The target was UPF0235 protein BHK69_03685, from Alphaproteobacteria.

Target sequence: MPAWRESPDGLLLSVRLTPRGGRDGLDGVETLADGREVLKVRVRASPSDGEANAALVALLAKLLGLPRSRVTLVAGASARSKTVLLEGDSATLLARLAAFLAAG

Starting nanobody, numbered sequentially along the chain: QVQLVESGGGLVRPGGSLRLSCAASGSTSSILATGWYRQAPGKQRELVARITSEGLTTYADSVKGRFTISRDNAKNAVYLQMNSLKPEDTAVYYCNAFALLGIVTRYWGQGTQVTVSS

The predicted pose of the binder on its target:
């Protein structure tokens, strides 16, 4: 299972969030033991669900050039493993995401 | 497939209230998020409010404090309570849902007119 799923209406990301991570950023893609991939993300924000979740949404919106209204945490509000919906042209969003991962 | 049916639009005076309803049917367990968009004449459709299947809410800045989105899981319904309505809120309001049915698919309702006028 790849870390993202493309569709005509957007990009669905599987994210593993680390709060209190010393910085906000993408840490790359990890392959879990069962073969699923996750996009590793860290934020400086507190592990409080509200703060870390808001920081995740803000970070992805900033990195991808999206308004926050087009970034939605759709699952995993109280878990480290989260699902995020990005509204927009999925090929463009994926290309930007891939560029950040290659640079970092 | 998911079907969305809006109701509750109408004509109201400034300062008044309306409650919009969006009834979902079909593969409703696949819904990731349901929300309300609006489109005024000559303008782009914009997000008003959204609620996820886990209950997280998002509001446009222009409606914060005046509008409340909520969900009734037993009825497969999402509501938008609109208070302190202004002429600027006049638009067609559309229910929208994202569902995961193999891929992420967006569904729209038919729209319901809200008119705020003296």
């Amino acid at each position: 299972m790849p870390a993202w799923r493309e569709s005509p209406d957007g990009l669905l990301l599987s994210v593993r969030l680390t709060p209190r991570g010393g910085r906000d950023g993408l840490d790359g893609v990890e392959t879990l033991a069962d073969g699923r991939e996750v996009l590793k993300v860290r934020v400086r924000a507190s592990p409080s669900d509200g703060e870390a979740n808001a920081a995740l949404v803000a970070l992805l919106a900033k990195l991808l050039g999206l308004p926050r209204s087009r970034v939605t945490l759709v699952a995993g509000a109280s878990a480290r493993s989260k699902t995020v919906l990005l509204e927009g042209d999925s090929a463009t969003l994926l290309a930007r995401l891939a560029a950040f991962l290659a640079a970092g | 497939q998911v079907q969305l049916v809006e109701s509750g639009g109408g004509l109201v005076r400034p300062g008044g209230s309306l409650r919009l309803s969006c009834a979902a049917s079909g593969s409703t367990s696949s819904i990731l998020a349901t929300g309300w968009y609006r489109q005024a004449p000559g303008k782009q459709r914009e997000l008003v409010a959204r609620i996820t299947s886990e209950g997280l809410t998002t509001y446009a800045d222009s409606v914060k404090g005046r509008f409340t989105i909520s969900r009734d899981n037993a009825k497969n319904a999402v509501y938008l309570q609109m208070n302190s309505l202004k002429p600027e809120d006049t638009a067609v309001y559309y229910c929208n849902a994202f569902a995961l049915l193999g891929i992420v698919t967006r569904y729209w309702g038919q729209g319901t007119q809200v008119t705020v006028s003296s």

Every structure and binding outcome here was computed, and none was measured.

## Round 1: L32N, R50K, R106L

First up were L32N, R50K and R106L, and the result was predicted to bind far more loosely than the starting nanobody, our first template. Binder L32 had rested against target V74, R50 had hydrogen-bonded to target T72 and the S69 backbone, and both arginines had formed salt bridges with target E87. The variant could not be placed reliably, and no single replacement could be blamed.

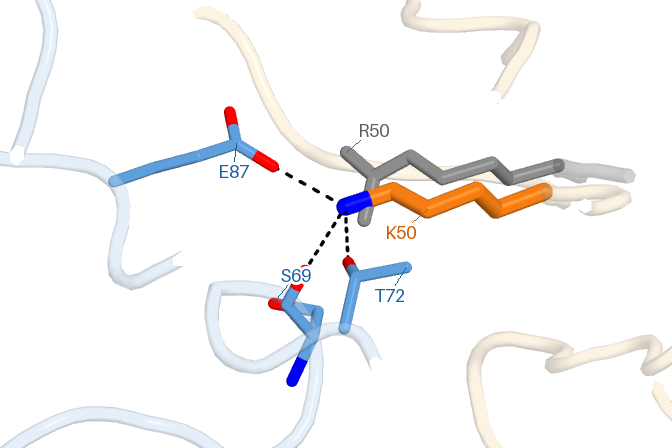
R50K near target S69, T72 and E87, with the old side chain gray, the new one orange and target residues blue. In every panel, a dashed line is a polar contact in that particular model; the description keeps to bonds found in a majority of the models.

## Round 2: L32A, L56I, T105P

With L32A, L56I and T105P introduced, binding was expected to weaken sharply, so the template stayed. Alanine shortened the side chain that had met target V74, isoleucine reshaped the one against target L73 and A77, and proline constrained the CDR3 backbone near target D9. Any of these might have mattered, but no dependable complex emerged to tell us.

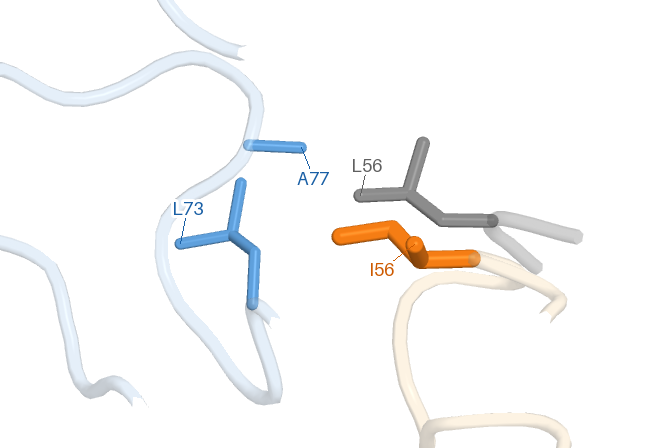
L56I beside target L73 and A77.

## Round 3: L32P, G102A

When L32P and G102A went into the template, predicted binding declined steeply, and both were discarded. Binder L32 had touched target V74, while G102 in CDR3 had no lasting contact. Adding proline and removing glycine both restrict a backbone, so loop shape may have suffered, though the variant's placement was too uncertain to say.

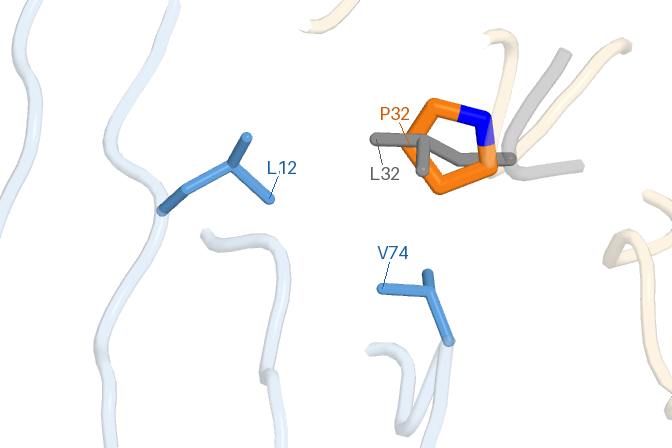
L32P beside target L12 and V74.

## Round 4: L32I

Honestly, the L32I mutant looked like a wash in the predictions, and the template kept leucine. Where leucine in CDR1 had sat against target V74, isoleucine only grazed target L12 and V74. Apparently a hydrophobic side chain of the same size could serve here without close packing.

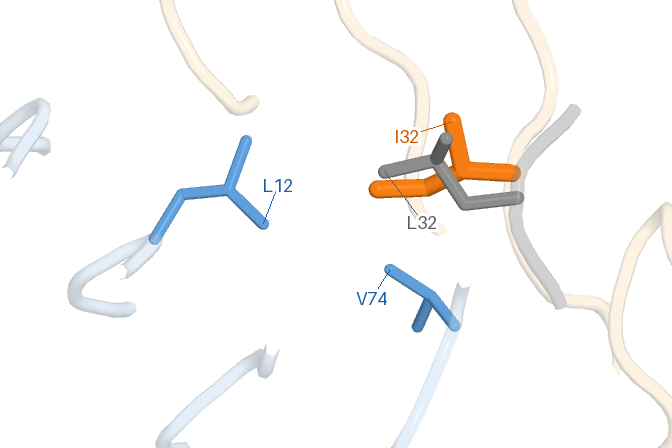
L32I beside target L12 and V74.

## Round 5: R50G, L56Y, L100D

R50G, L56Y and L100D versus the template: the predicted advantage went heavily to the template. Glycine removed the side chain that had reached target S69, T72 and E87, and tyrosine added bulk near target L73 and A77. Aspartate put a charge where leucine had leaned on target R5 and L12. Each was a plausible cost, but the variant had no trustworthy pose to inspect.

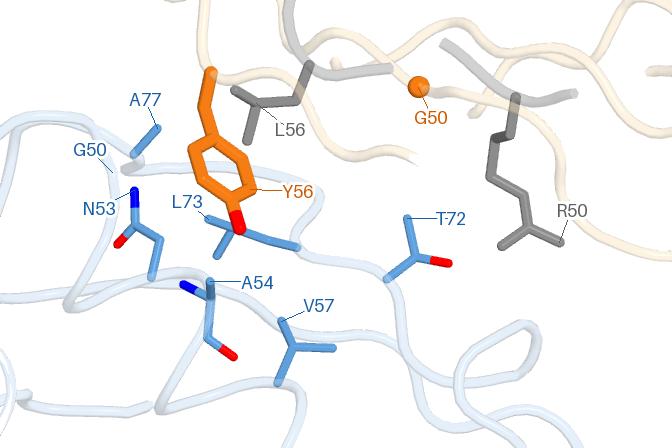
L56Y and R50G, with target residues including T72, L73 and A77.

## Round 6: F98A

The computed outcome for F98A, compared with the template, was a large loss, so phenylalanine stayed. Its ring in CDR3 had lain against target L85 and E87, and without it the nanobody found no convincing position. This time we could blame a single replacement. A broad ring can cover exposed strand side chains as a methyl group cannot, which probably made F98 an anchor.

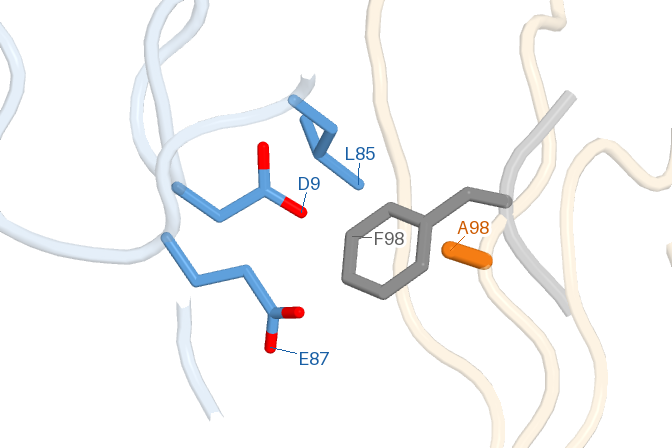
F98A near target D9, L85 and E87.

## Round 7: A33L, I103E

Next came A33L with I103E, and the resulting nanobody was predicted to bind more tightly than the template. In CDR1, alanine had made no steady contact, whereas leucine reached target T72. In CDR3, isoleucine had only brushed target S7 and P8, whereas glutamate settled against P8.

Elsewhere, binder Y37 lost its hydrogen bond to target E87, and binder L47 and R50 stopped packing against target S69 and T72, respectively. The new contacts seemingly outweighed those losses, although neither replacement was tested alone. The pair became part of the template.

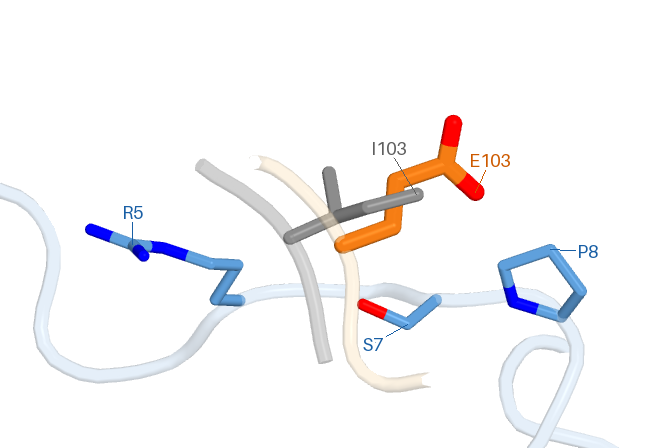
I103E near target R5, S7 and P8.

## Round 8: R50L, S53R, L100S

With R50L, S53R and L100S introduced, binding was expected to weaken greatly, and none was kept. Leucine could not reproduce arginine's polar bonds to target S69, T72 and E87. Position 53 gained a long, charged side chain near target V74, and serine at 100 offered little to cover target R5 and L12. These remained suspicions, since no reliable complex was obtained.

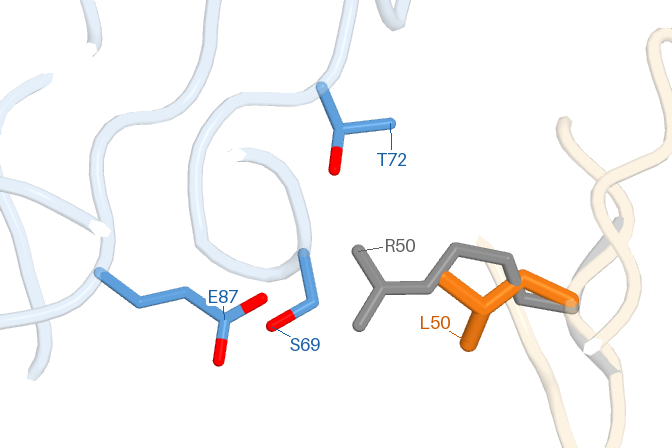
R50L laid onto the earlier design's pose, near target S69, T72 and E87.

## Round 9: L32Y, T52V, T105P

When L32Y, T52V and T105P entered the template, modelled binding fell sharply, and they were dropped. Binder L32 and T52 had both pressed against target V74. Tyrosine may have crowded that spot, while valine removed a hydroxyl and proline stiffened CDR3 near target D9. With the pose unresolved, the cause stayed open.

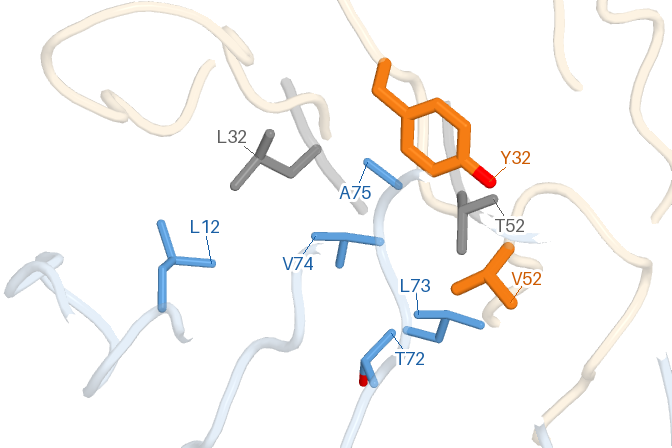
T52V and L32Y near target L12 and the stretch from T72 to A75.

## Round 10: R50K

R50K on its own looked like an improvement in predicted binding, and it joined the template. Lysine in CDR2 preserved the hydrogen bonds to target T72 and the S69 backbone and added packing against T72, while the salt bridge to target E87 disappeared in this model. Perhaps its slimmer tip fitted better beside the strand. Recall that this replacement was also in round 1: a losing combination need not condemn every member.

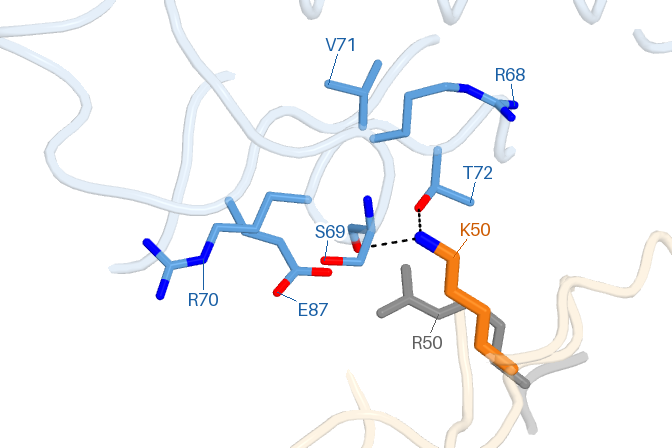
R50K near target E87 and the stretch from R68 to T72.

## Round 11: L32W, T105D

L32W and T105D versus the template: the template won the predicted comparison by a wide margin. By now binder L32 nestled against both target L12 and V74, where tryptophan may have been too large. Aspartate at 105 also brought negative charge near target D9, which threonine had skimmed. There was no credible pose to distinguish crowding from repulsion.

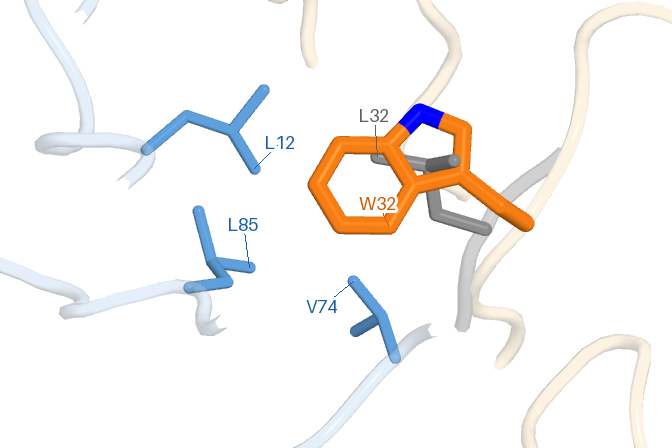
L32W among target L12, V74 and L85.

## Round 12: E54Y

For E54Y, the computed outcome against the template was a loss, so glutamate remained. In CDR2 it had touched target A75 and hydrogen-bonded to the backbone of G76 and A77. Tyrosine instead bonded to the target's L73 backbone and lay against L73, V74 and A77, while binder T52 lost its contact with V74. A carboxylate is well suited to neighboring backbone amides, and the ring's packing apparently did not repay what was given up.

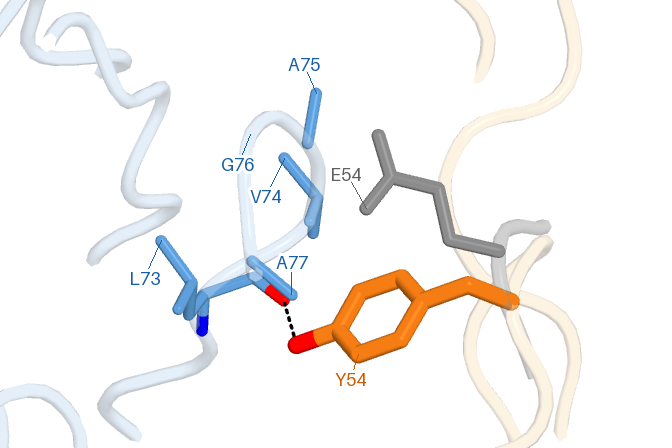
E54Y along the target stretch from L73 to A77.

## Round 13: T105L, R106N

Here the test was T105L with R106N, and the result was a looser predicted binder than the template, which stayed. Leucine, like threonine, hardly met target D9. Asparagine retained the packing and backbone hydrogen bond with D9 but lost the salt bridge to target E87, while binder F98 gained contact with D9. The missing bridge was a tempting explanation, but the pair did not isolate it.

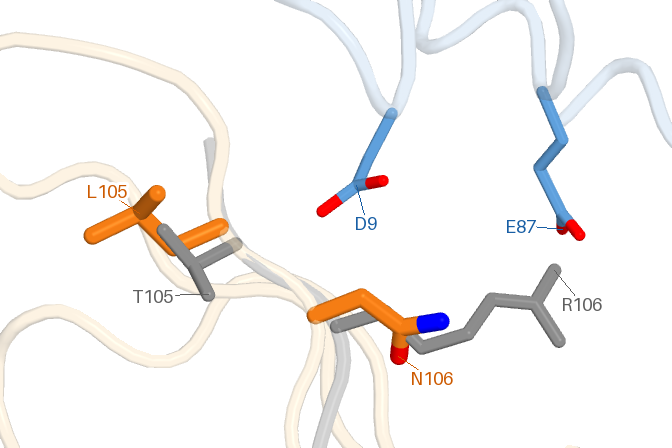
R106N and T105L near target D9 and E87.

## Round 14: L32S, L33P, K50R

With L32S, L33P and K50R introduced, binding was expected to weaken severely, and the template stood. The CDR1 replacements removed the leucines that had covered target L12, V74 and T72, and the variant had no settled pose. Restoring arginine undid round 10, but the size of the loss suggested that the CDR1 changes contributed too.

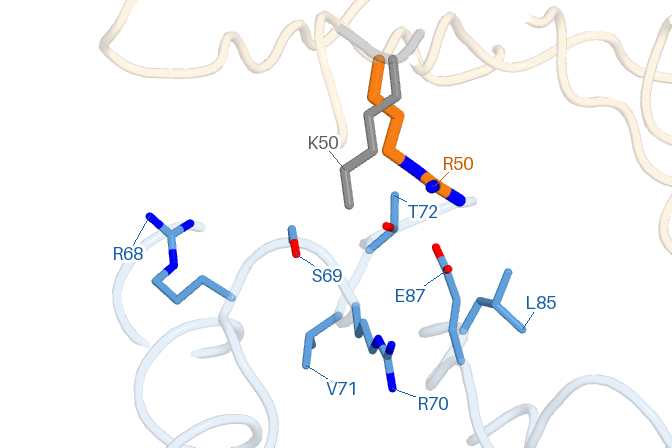
K50R laid onto the earlier design's pose, with target residues including S69, T72 and E87.

## Round 15: L56A, E103Y, V104A

When L56A, E103Y and V104A were put into the template, predicted binding declined drastically, and all were set aside. Alanine at 56 let go of target A77. Tyrosine at 103 traded packing against target P8 for glancing contact with E6 and S7. Alanine at 104 kept its backbone hydrogen bond to target S7 but no longer packed against S7 or L12. Binder F98 picked up target D9, yet the overall thinning of side-chain contact probably mattered more.

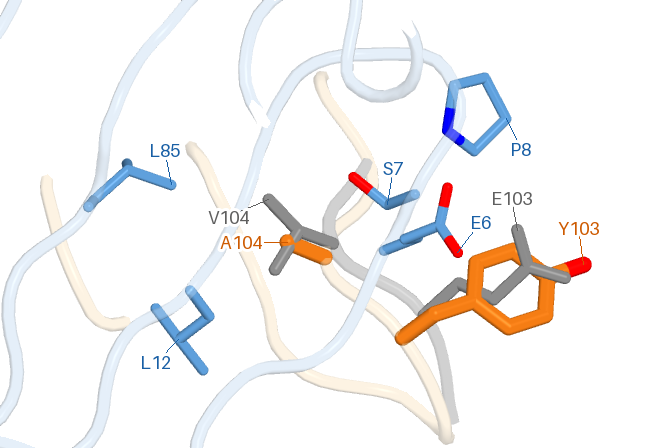
V104A and E103Y near target E6, S7, P8 and L12.

## Round 16: L32I, T58Y, R106V

The L32I, T58Y and R106V mutant looked like a step forward in predicted binding and became the template. Threonine at 58 had made no steady contact, but tyrosine lay against target T72 and hydrogen-bonded to the L73 backbone. Isoleucine at 32 again only grazed target L12 and V74.

Valine at 106 kept the packing and backbone hydrogen bond with target D9 while giving up the E87 salt bridge. So that bridge was dispensable here, and its loss alone may not have explained round 13. The tyrosine's contacts were suggestive, but the gain belonged to the replacements together.

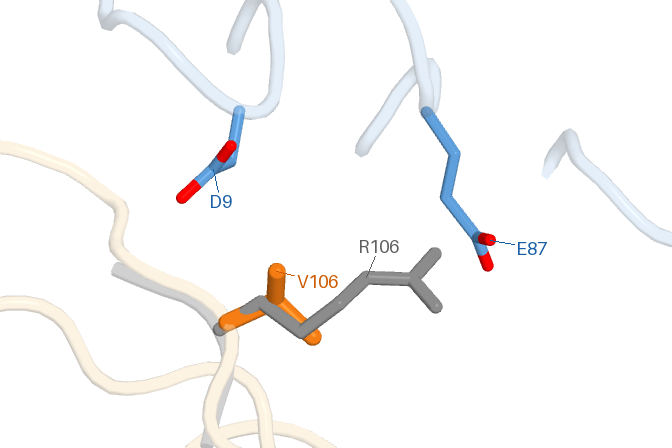
R106V near target D9 and E87.

## The resulting design

The round 16 nanobody was the best overall, predicted to bind far better than the start. It carried L32I, A33L, R50K, T58Y, I103E and R106V.

Final sequence: QVQLVESGGGLVRPGGSLRLSCAASGSTSSIILTGWYRQAPGKQRELVAKITSEGLTYYADSVKGRFTISRDNAKNAVYLQMNSLKPEDTAVYYCNAFALLGEVTVYWGQGTQVTVSS

Its interface was modelled with confidence, and in that model binder K50 did form a salt bridge with target E87, while framework L47 again met target S69.

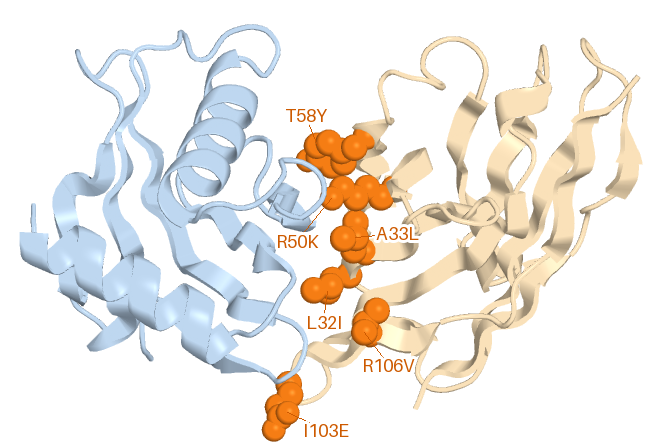
The whole final complex, with the target pale blue, the binder pale orange and side chains that differ from the start as orange spheres.

So what did this target want? Along its stretch from S69 to A77, the predictions favored packing combined with hydrogen bonds to the target backbone. On the binder, that meant lysine at 50 for target S69 and T72, and glutamate at 54 for G76 and A77. Binder L33 and Y58, each gained in combination, covered target T72, while T52 and L56 met target V74 and A77.

In CDR3, the predictions favored an aromatic ring at 98 against target L85 and E87, and aliphatic side chains at 100 and 104 around target L12. Binder E103 rested on target P8, and the backbones of 104 and 106 bonded to target S7 and D9, with no charge required at 106.

The clearest things to avoid were alanine at 98 and tyrosine at 54. At binder position 32, the predictions favored leucine or isoleucine. Other residues there, prolines in the binding loops, and trimmed side chains at 56, 100 or 104 all accompanied large predicted losses, though always alongside other replacements.